Fitting a nanobody to a CUB domain

The site on this CUB domain-containing protein from Caenorhabditis japonica posed a mixed chemical problem. Its strands and loops presented aliphatic and aromatic side chains alongside exposed backbone and an aspartate, so a binder had to cover greasy surface without leaving polar groups buried and unpaired.

Target sequence: MPVISQSGSNGTMVSPNYPSEYDSYDEQVYQISVALGMQVNMTIDDFTTEVDADYLNIYNSTLQSNSTLVATLSGAFVAPFNYISPSNHMSLKFVSDGSLQYKGWHMYWSIC

Starting nanobody (VHH): QVQLVESGGGLVQAGGSLRLSCAASGRDFSKYYMAWFRQAPGKEREFVAAVAGASLTGYADSVKGRFTISRDNAKNTVFLQMNSLKPEDTAVYYCAAARRAYSIDYPDSYDYWGQGTQVTVSS

In silico complex, binder last:
């Protein structure tokens, strides 16, 4: 799947098909790059995936690796979750398996 | 196995501050997702705050902007800084830990719990 890239001062990102169910075997990368000297303030405000099967990984870089991994999220959240990147870059990777699909997730971000 | 011990509770006047600490024992503290829950008499245990991974945080609406969760992986400790306390914050506060960051604002997602520390906010 092509990488979804955003820049500028704010934006939103969603799982595939959101608010409809994402697909089996989705593997989608999302990148945010903002002006040098600024940070990305992101909030996940809706999240429902198959627990322990379908994951949203959050990275503090445009490269997805174990050393850049901030968190791996799965299941369902009621409260919104917030992350402020340490730099002007961050990325996310959503991976689903061949079983149960849910609505997925929605996030918004702004520079700070 | 992980054992959790809360401290820092007490009696405080409304508008005051407290800092709760949760000391964790056991291996691999940095691999655990940590949370605070609270329970007032006659109510169910409710989510207060969580930290997932290094710095992903979430707060219940009732405490957002007043409470701050943080962790020190070198000292195996998680903290809850509570500012602008209100009588409605009166509860036993529990520290909780889980290996996985799924459903992290639900109590059932957590495998390990502390004994709790009482916070009482007088008007």
């Amino acid at each position: 799947m092509p990488v979804i890239s955003q820049s500028g001062s704010n934006g939103t990102m969603v799982s595939p098909n959101y608010p409809s169910e994402y697909d089996s075997y989705d593997e989608q990368v999302y990148q945010i790059s903002v002006a040098l000297g600024m940070q990305v303030n992101m909030t996940i405000d809706d999240f429902t995936t198959e627990v322990d099967a379908d994951y949203l990984n959050i990275y503090n870089s445009t490269l997805q690796s174990n050393s850049t991994l901030v968190a791996t999220l799965s299941g369902a959240f009621v409260a919104p979750f917030n992350y402020i990147s340490p730099s002007n870059h961050m990325s996310l990777k959503f991976v689903s398996d061949g079983s149960l699909q849910y609505k997925g997730w929605h996030m918004y971000w702004s520079i700070c | 196995q992980v054992q959790l011990v809360e401290s820092g509770g007490g009696l405080v006047q409304a508008g005051g501050s407290l800092r709760l600490s949760c000391a964790a024992s056991g291996r691999d503290f940095s691999k655990y997702y940590m949370a605070w829950f609270r329970q007032a008499p006659g109510k169910e245990r409710e989510f207060v705050a969580a930290v997932a991974g290094a710095s992903l945080t979430g707060y219940a609406d009732s405490v957002k902007g007043r409470f701050t969760i943080s962790r020190d992986n070198a000292k195996n400790t998680v903290f809850l800084q509570m500012n602008s306390l209100k009588p409605e914050d009166t509860a036993v506060y529990y520290c909780a830990a889980a290996r996985r960051a799924y459903s992290i604002d639900y109590p059932d997602s957590y495998d390990y719990w502390g004994q709790g520390t009482q916070v009482t906010v007088s008007s």

All structures and binding effects here were predicted by computation, and none was measured in a lab. Each mutant was built on the parent sequence, meaning the best design so far, and every swap was in the binder. Residues were numbered sequentially along each chain, not by an antibody scheme.

In the starting model, binder Leu56 in CDR2 lay against target Ile58, Leu73, Phe81, Asn82 and Tyr83, while binder Ala54 and Thr57 paired backbones with target Val70 and Asn82. In CDR3, Arg100 formed a salt bridge with target Asp52, and residues 102 to 106 followed the target loop beginning at Ser74.

The first mutant combined Tyr33→Asn, Leu56→Gly and Ser103→Asp, and the result was a large loss in predicted binding. No reliable pose emerged. Glycine removed the side chain that had covered the target's hydrophobic cluster, and aspartate put a charge where serine had hydrogen bonded to the backbone of target Ala76. Either could have hurt, as could losing the CDR1 ring near target Thr72.

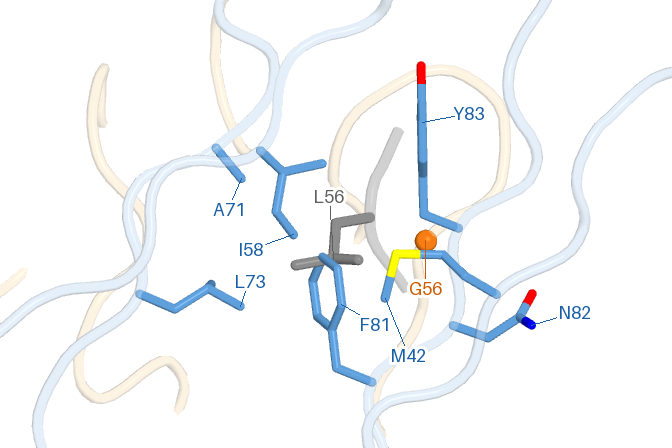
Leu56→Gly near target Ile58, Leu73, Phe81 and Tyr83, with the old side chain gray, the new residue orange and the target blue. Each close-up shows one of several predicted models, with close polar atoms joined by dashes; some don't hold up in repeat predictions, and the text doesn't count them.

The thing to know about Ser55→Gln with Asp105→Pro is that it greatly weakened the modelled interaction. Ser55 had only grazed the target, but Asp105 had rested on target Phe77 and Val78 and hydrogen bonded to the backbone of Val78 and Ala79. Proline lacks a polar side chain and restricts the loop, which may be why no convincing complex formed.

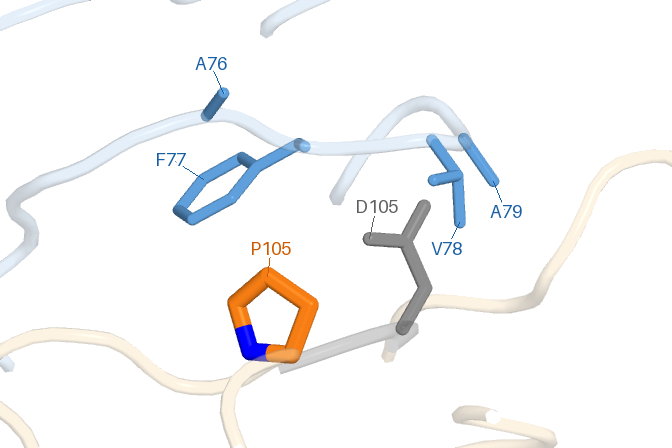
Asp105→Pro beside target Phe77, Val78 and Ala79.

On a quick pass, Leu56→Ile with Tyr59→Gly seemed to hurt predicted binding badly. Isoleucine traded target Leu73 and Asn82 for Val70 and Ala71, and binder Ser103 lost its backbone bond to target Ser74. Position 59 stayed marginal to the interface. Branching closer to the backbone may have shifted the packing, though glycine could also have loosened CDR2.

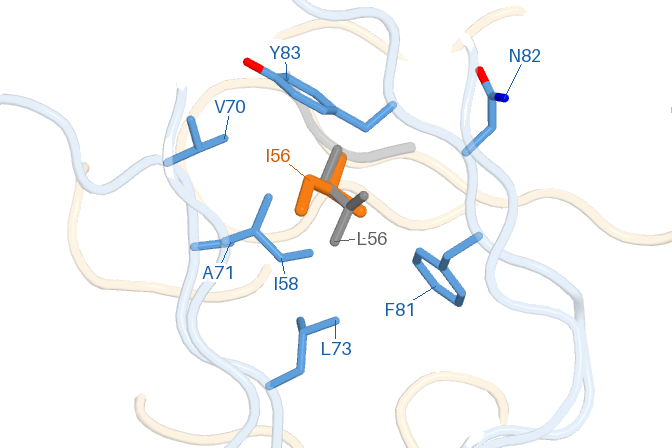
Leu56→Ile among target Ile58, Val70, Ala71, Leu73 and Phe81.

For Tyr33→Ile, Ala101→Leu and Asp105→Glu, computed binding fell far below that of the parent sequence. Tyr33 and Ala101 had made only glancing contact around target Thr72, while Asp105 had held the target loop at Val78. Without a trustworthy pose, the effects of the lost ring, the added bulk and the longer acid could not be separated.

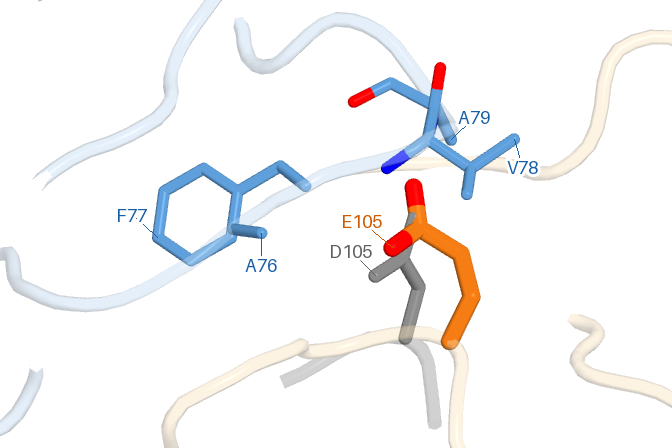
Asp105→Glu laid onto the parent's pose, beside target Phe77, Val78 and Ala79.

Ala101→Pro, Ile104→Val and Asp105→Glu together strengthened the predicted interaction. Val104 still sat against target Phe77 and Phe81, Glu105 kept the aspartate's contacts, and binder residues 102 and 104 both gained backbone bonds to target Ala76. Binder Tyr33 also settled against target Leu73. In exchange, binder Ser103 lost its bond to target Ser74, and Leu56 drew away from target Phe81 and Asn82. Pro101 hardly touched the target, so any contribution probably came through loop shape. This became the parent sequence, and it showed that Glu105 could be accommodated.

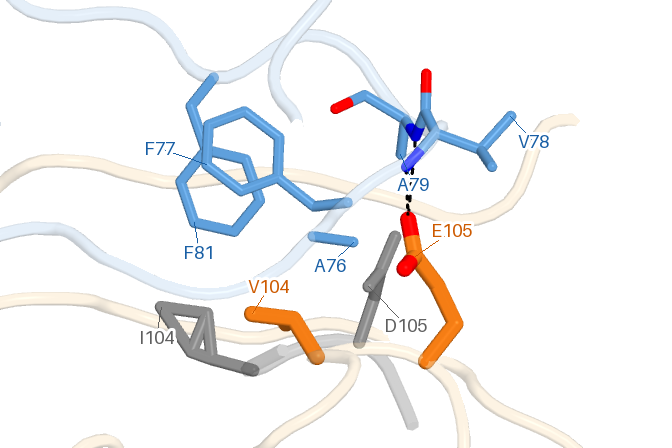
Asp105→Glu and Ile104→Val against target Ala76, Phe77, Val78 and Phe81.

Tyr33→Ser, Thr57→Ile and Gly58→Leu seemed very damaging to modelled binding, and the binder could not be placed with confidence. Serine was probably too short to replace Tyr33 on target Leu73 and the Thr72 backbone. The other swaps added bulk where CDR2 had paired with target Asn82, possibly disturbing that alignment.

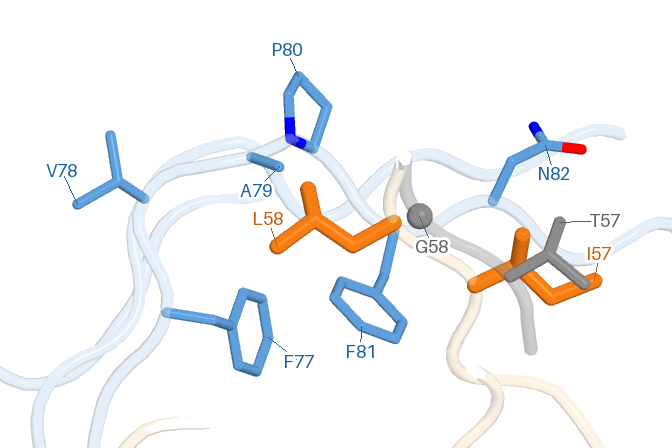
Thr57→Ile and Gly58→Leu laid onto the parent's pose, near target Pro80, Phe81 and Asn82.

The result for Tyr33→Phe, Tyr102→Phe and Glu105→Asn was a large drop in predicted binding. Phe102 preserved the tyrosine's contacts, and Phe33 stayed on target Leu73 but lost the bond to Thr72. Asn105 retained target Val78 while giving up Phe77 and the Ala79 backbone. A short, neutral amide may have been a poor substitute for a carboxylate, which readily accepts hydrogen bonds from neighbouring backbone NH groups.

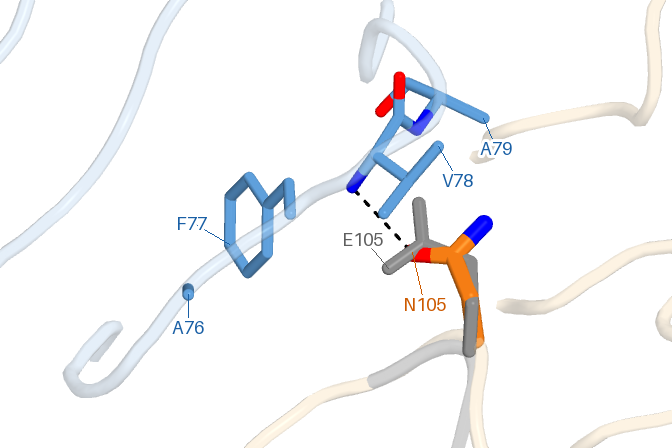
Glu105→Asn beside target Phe77, Val78 and Ala79.

Tyr33→Phe with Ala54→Ser left the computed interaction about where it was. The hydroxyl's bond to target Thr72 disappeared again, Ser54 kept the backbone pairing with target Val70, and binder Leu56 regained target Phe81 and Asn82. The Tyr33 hydroxyl therefore looked dispensable, though neither swap was kept.

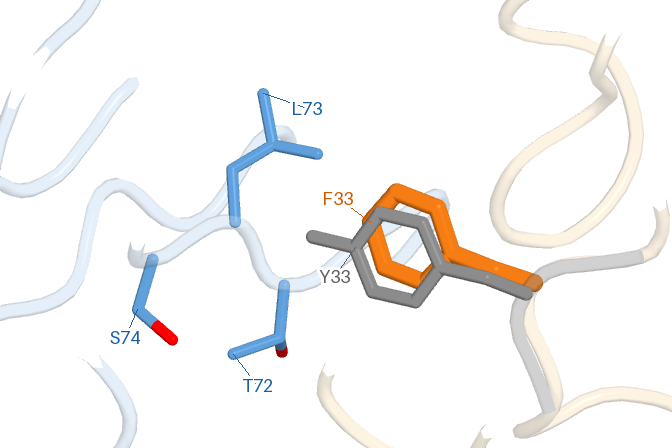
Tyr33→Phe near target Thr72, Leu73 and Ser74.

Tyr59→Asp with Tyr102→Phe seemed binding-neutral in the prediction, so the parent sequence stood. Asp59 remained at the fringe by target Ala79 and Pro80, and Phe102 still met target Val51 and bonded to the Ala76 backbone. With both phenylalanines now tolerated separately, Glu105→Asn became the likeliest cause of the earlier loss.

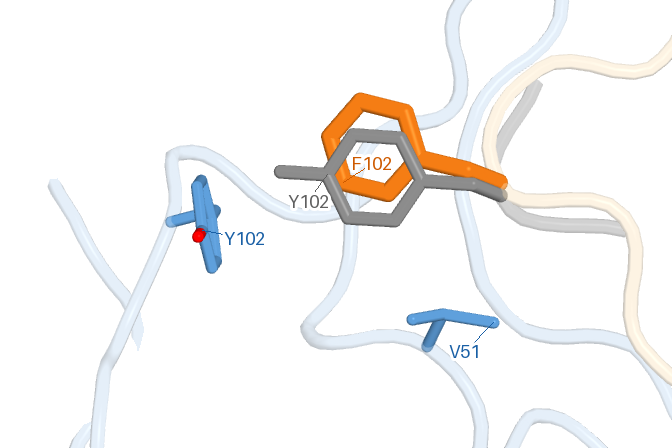
Binder Tyr102→Phe near target Val51 and the target's own Tyr102.

Predicted binding for Ser103→Gly with Glu105→Ala came out far behind the parent sequence, with no dependable pose. Ser103 had only brushed target Ala76, whereas Glu105 had gripped the backbone of target Val78 and Ala79. A methyl group cannot make those hydrogen bonds, which was the simplest explanation, though glycine may also have made CDR3 too flexible.

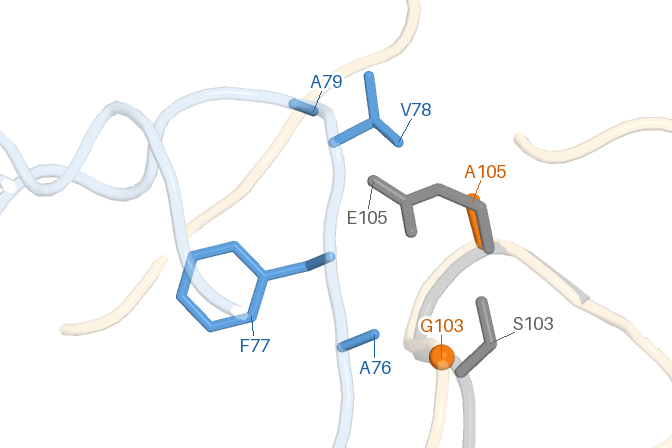
Glu105→Ala and Ser103→Gly laid onto the parent's pose, beside target Ala76, Phe77, Val78 and Ala79.

The thing to know about Arg100→Tyr with Tyr102→Glu is that it greatly strengthened the predicted interaction. The salt bridge to target Asp52 was gone, but Tyr100 lay across target Asp52, Tyr55, Thr72 and Ser74. Glu102 gave up target Val51 while keeping the backbone bond to Ala76, and binder Tyr33 lost its bond to target Thr72. Broad aromatic packing may have been worth more than an ion pair competing with water, although neither swap was tested alone. Both entered the parent sequence.

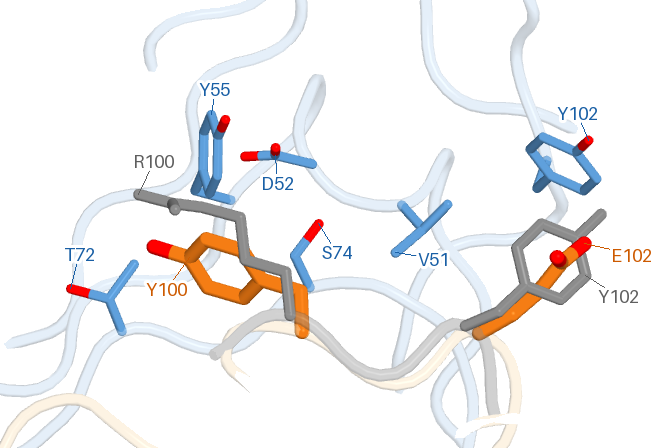
Arg100→Tyr and Tyr102→Glu near target Val51, Asp52, Tyr55, Thr72 and Ser74.

Ala54→Phe with Leu56→His seemed to hurt computed binding severely, and the model settled on no clear complex. Ala54 had bonded to target Val70 through its backbone, and a large ring may have crowded that pairing. Histidine brought polar nitrogens to where leucine had nestled among target Ile58, Ala71, Leu73 and Tyr83, probably an expensive place to bury them.

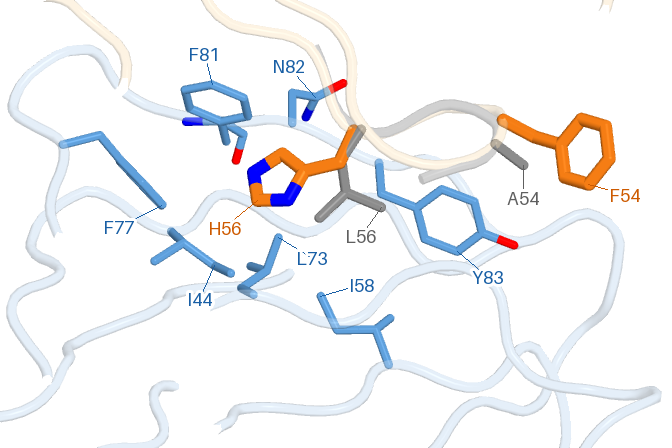
Leu56→His and Ala54→Phe laid onto the parent's pose, near target Ile58, Leu73, Phe81 and Tyr83.

For Leu56→Met with Pro101→Val, the result was a loss in modelled binding. Methionine kept leucine's partners and added target Ile44 and Phe81, while Val101 stayed as peripheral as proline, so the contacts did not explain the decline. A more flexible side chain at 56 or a less constrained loop at 101 may have cost more than the extra packing returned.

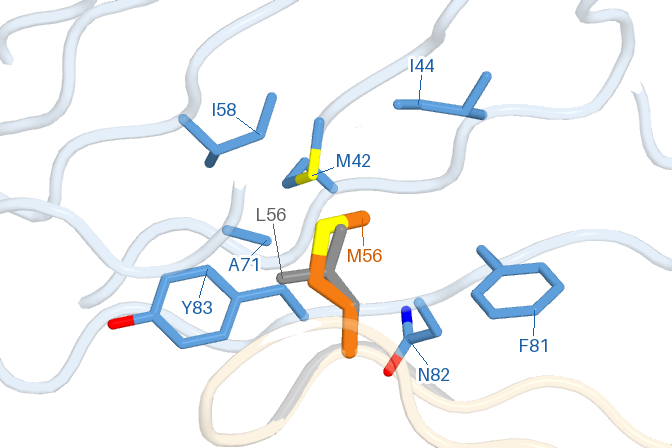
Leu56→Met among target Ile44, Ile58, Ala71, Phe81 and Tyr83.

Ala52→Val with Ser103→Val strengthened the computed interaction and became the parent sequence. Binder Ala52 in CDR2 had rested on target Phe81, and valine reached Leu73 as well. Binder Leu56 also recovered target Phe81 and Asn82. Val103, like the serine, only skimmed target Ala76. Better filling of the hydrophobic patch was a plausible reason, though valine at 103 could have helped by stiffening CDR3.

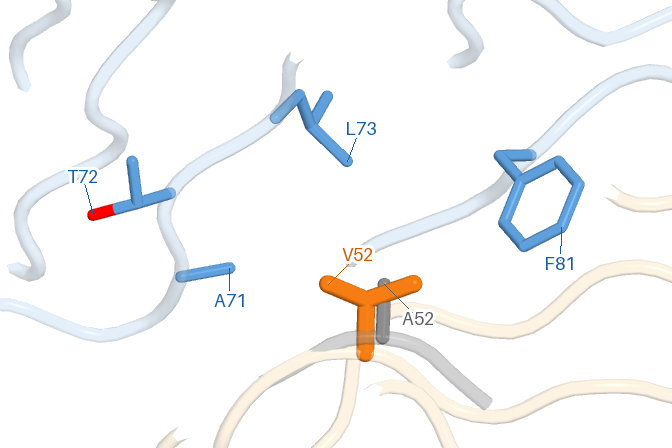
Ala52→Val beside target Leu73 and Phe81.

On a quick pass, Tyr33→His, Thr57→Ile and Glu105→Met seemed very harmful to predicted binding, leaving no credible pose. In the parent sequence, Tyr33 had leaned on target Leu73 and bonded to the Ser74 backbone, and Thr57 had paired with target Asn82. Methionine could offer packing but no carboxylate for the backbone of target Val78 and Ala79. With three contact points changed at once, any of them could have been responsible.

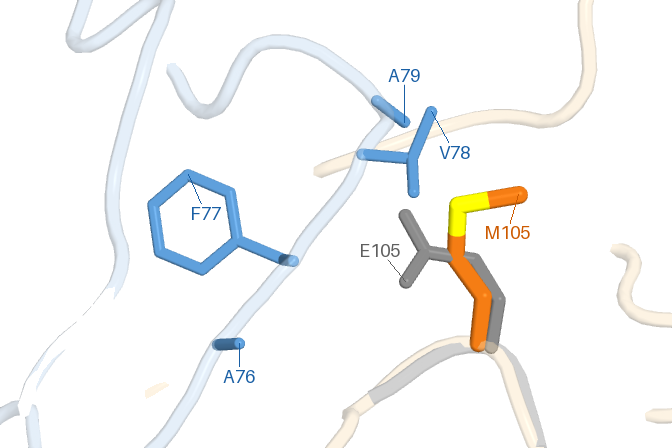
Glu105→Met laid onto the parent's pose, beside target Phe77, Val78 and Ala79.

Modelled binding for Tyr59→Met with Val104→Ile was roughly level with the parent sequence, which was retained. Met59 stayed at the edge of the site. Ile104 matched valine on target Phe77 and Phe81 and kept the backbone bond to Ala76. That bond evidently did not require valine, and either branched side chain appeared to suit the two rings.

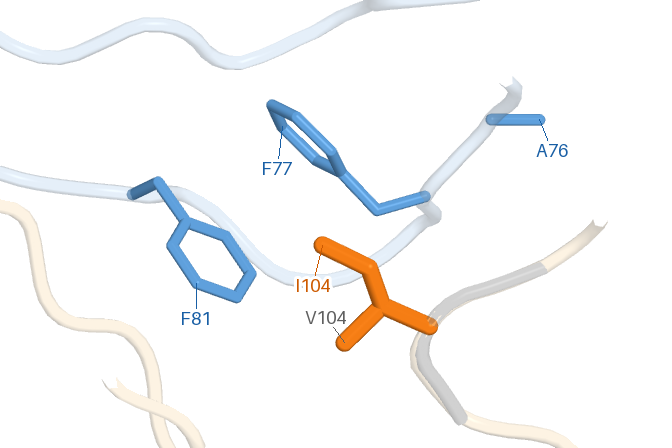
Val104→Ile against target Ala76, Phe77 and Phe81.

Gly53→Ser, Glu102→Asp and Glu105→Arg together weakened the predicted interaction by a wide margin. Ser53 gained packing and a hydrogen bond with target Val70, but binder Ala54 lost its own backbone bond to that residue. Asp102 behaved like the glutamate. Arg105 still touched target Val78 but lost Phe77 and both backbone hydrogen bonds, consistent with a donor having been put where an acceptor was needed.

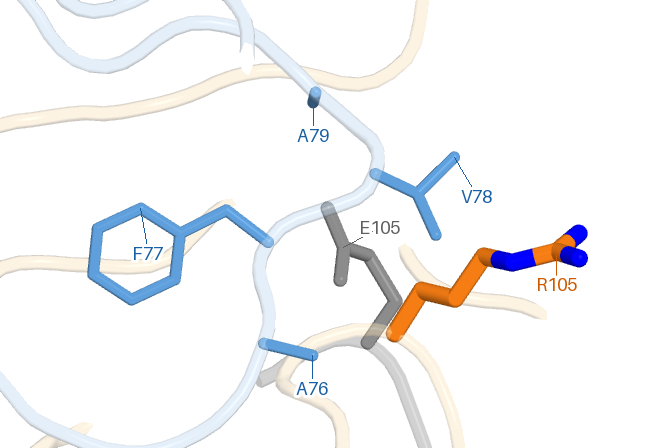
Glu105→Arg beside target Phe77, Val78 and Ala79.

Tyr33→Arg with Glu102→Thr seemed to hurt computed binding. Arginine found the backbone of target Thr72 but gave up the packing on Leu73 and the bond to Ser74. Thr102 preserved the backbone bond to target Ala76. Losing the ring on the hydrophobic patch was the more visible change, although the shift toward positive charge may also have mattered.

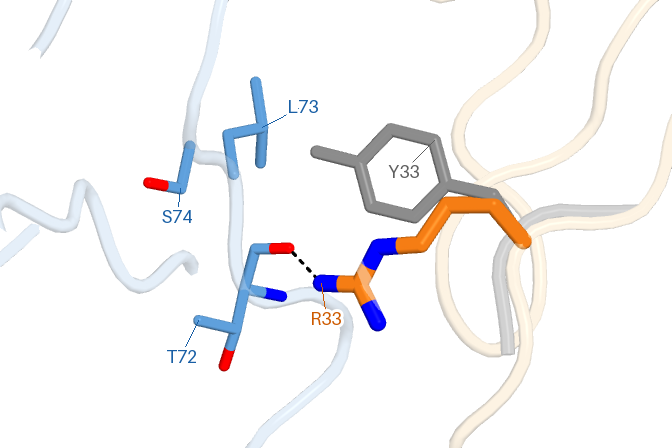
Tyr33→Arg near target Thr72, Leu73 and Ser74.

For Leu56→Asp with Tyr59→Met, predicted binding dropped far below the parent sequence, and the pose became uncertain. Met59 had been tolerated earlier at the rim, so suspicion fell on aspartate. It replaced a leucine surrounded by target Ile58, Ala71, Leu73, Phe81, Asn82 and Tyr83, where a charge would probably have had to shed water with little compensation.

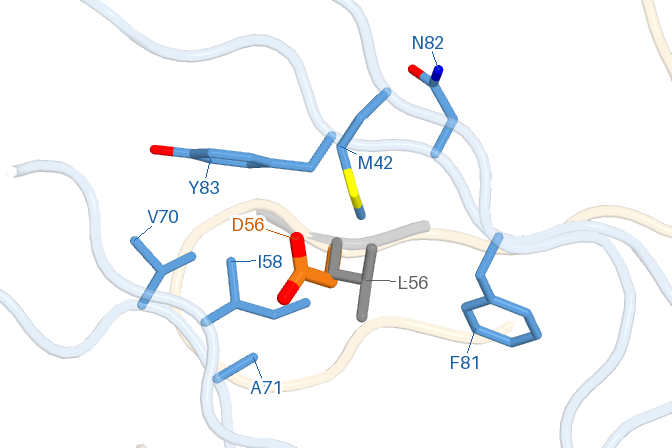
Leu56→Asp laid onto the parent's pose, among target Ile58, Ala71, Phe81 and Tyr83.

The best design overall was the one completed by Ala52→Val and Ser103→Val, which also carried Arg100→Tyr, Ala101→Pro, Tyr102→Glu, Ile104→Val and Asp105→Glu. It was predicted to bind far better than the starting nanobody, with a confidently modelled interface.

Final sequence: QVQLVESGGGLVQAGGSLRLSCAASGRDFSKYYMAWFRQAPGKEREFVAAVVGASLTGYADSVKGRFTISRDNAKNTVFLQMNSLKPEDTAVYYCAAARYPEVVEYPDSYDYWGQGTQVTVSS

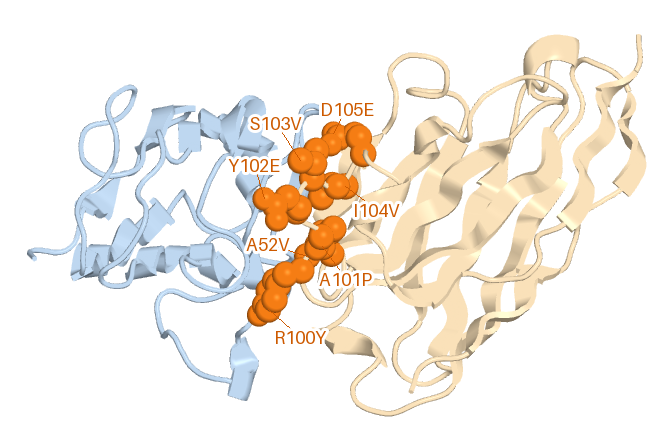
The whole final complex, with the target pale blue, the binder pale orange and the side chains that differ from the start as orange spheres.

The predictions favored a binder that covered the patch around target Leu73 and Phe81 with well-fitted nonpolar side chains: leucine at binder position 56, supported by Ala50, Val52 and a tyrosine or phenylalanine at 33. In CDR3 they favored tyrosine at 100 across target Asp52 and Tyr55, valine or isoleucine at 104 against target Phe77 and Phe81, and a carboxylate at 105 for the backbone of target Val78 and Ala79. Backbone hydrogen bonds from binder positions 54, 57, 102 and 104 completed the interface, while the side chains at 59 and 102 had some latitude.

Because the swaps always came in groups, the things to avoid were inferences. The predictions went against every mutant that replaced binder Leu56, even with isoleucine or methionine, and every one that removed the acid at 105. They also disfavored mutants with small or polar replacements for the ring at 33, or with bulky side chains at 54, 57 and 58, where CDR2 ran close along the target's backbone.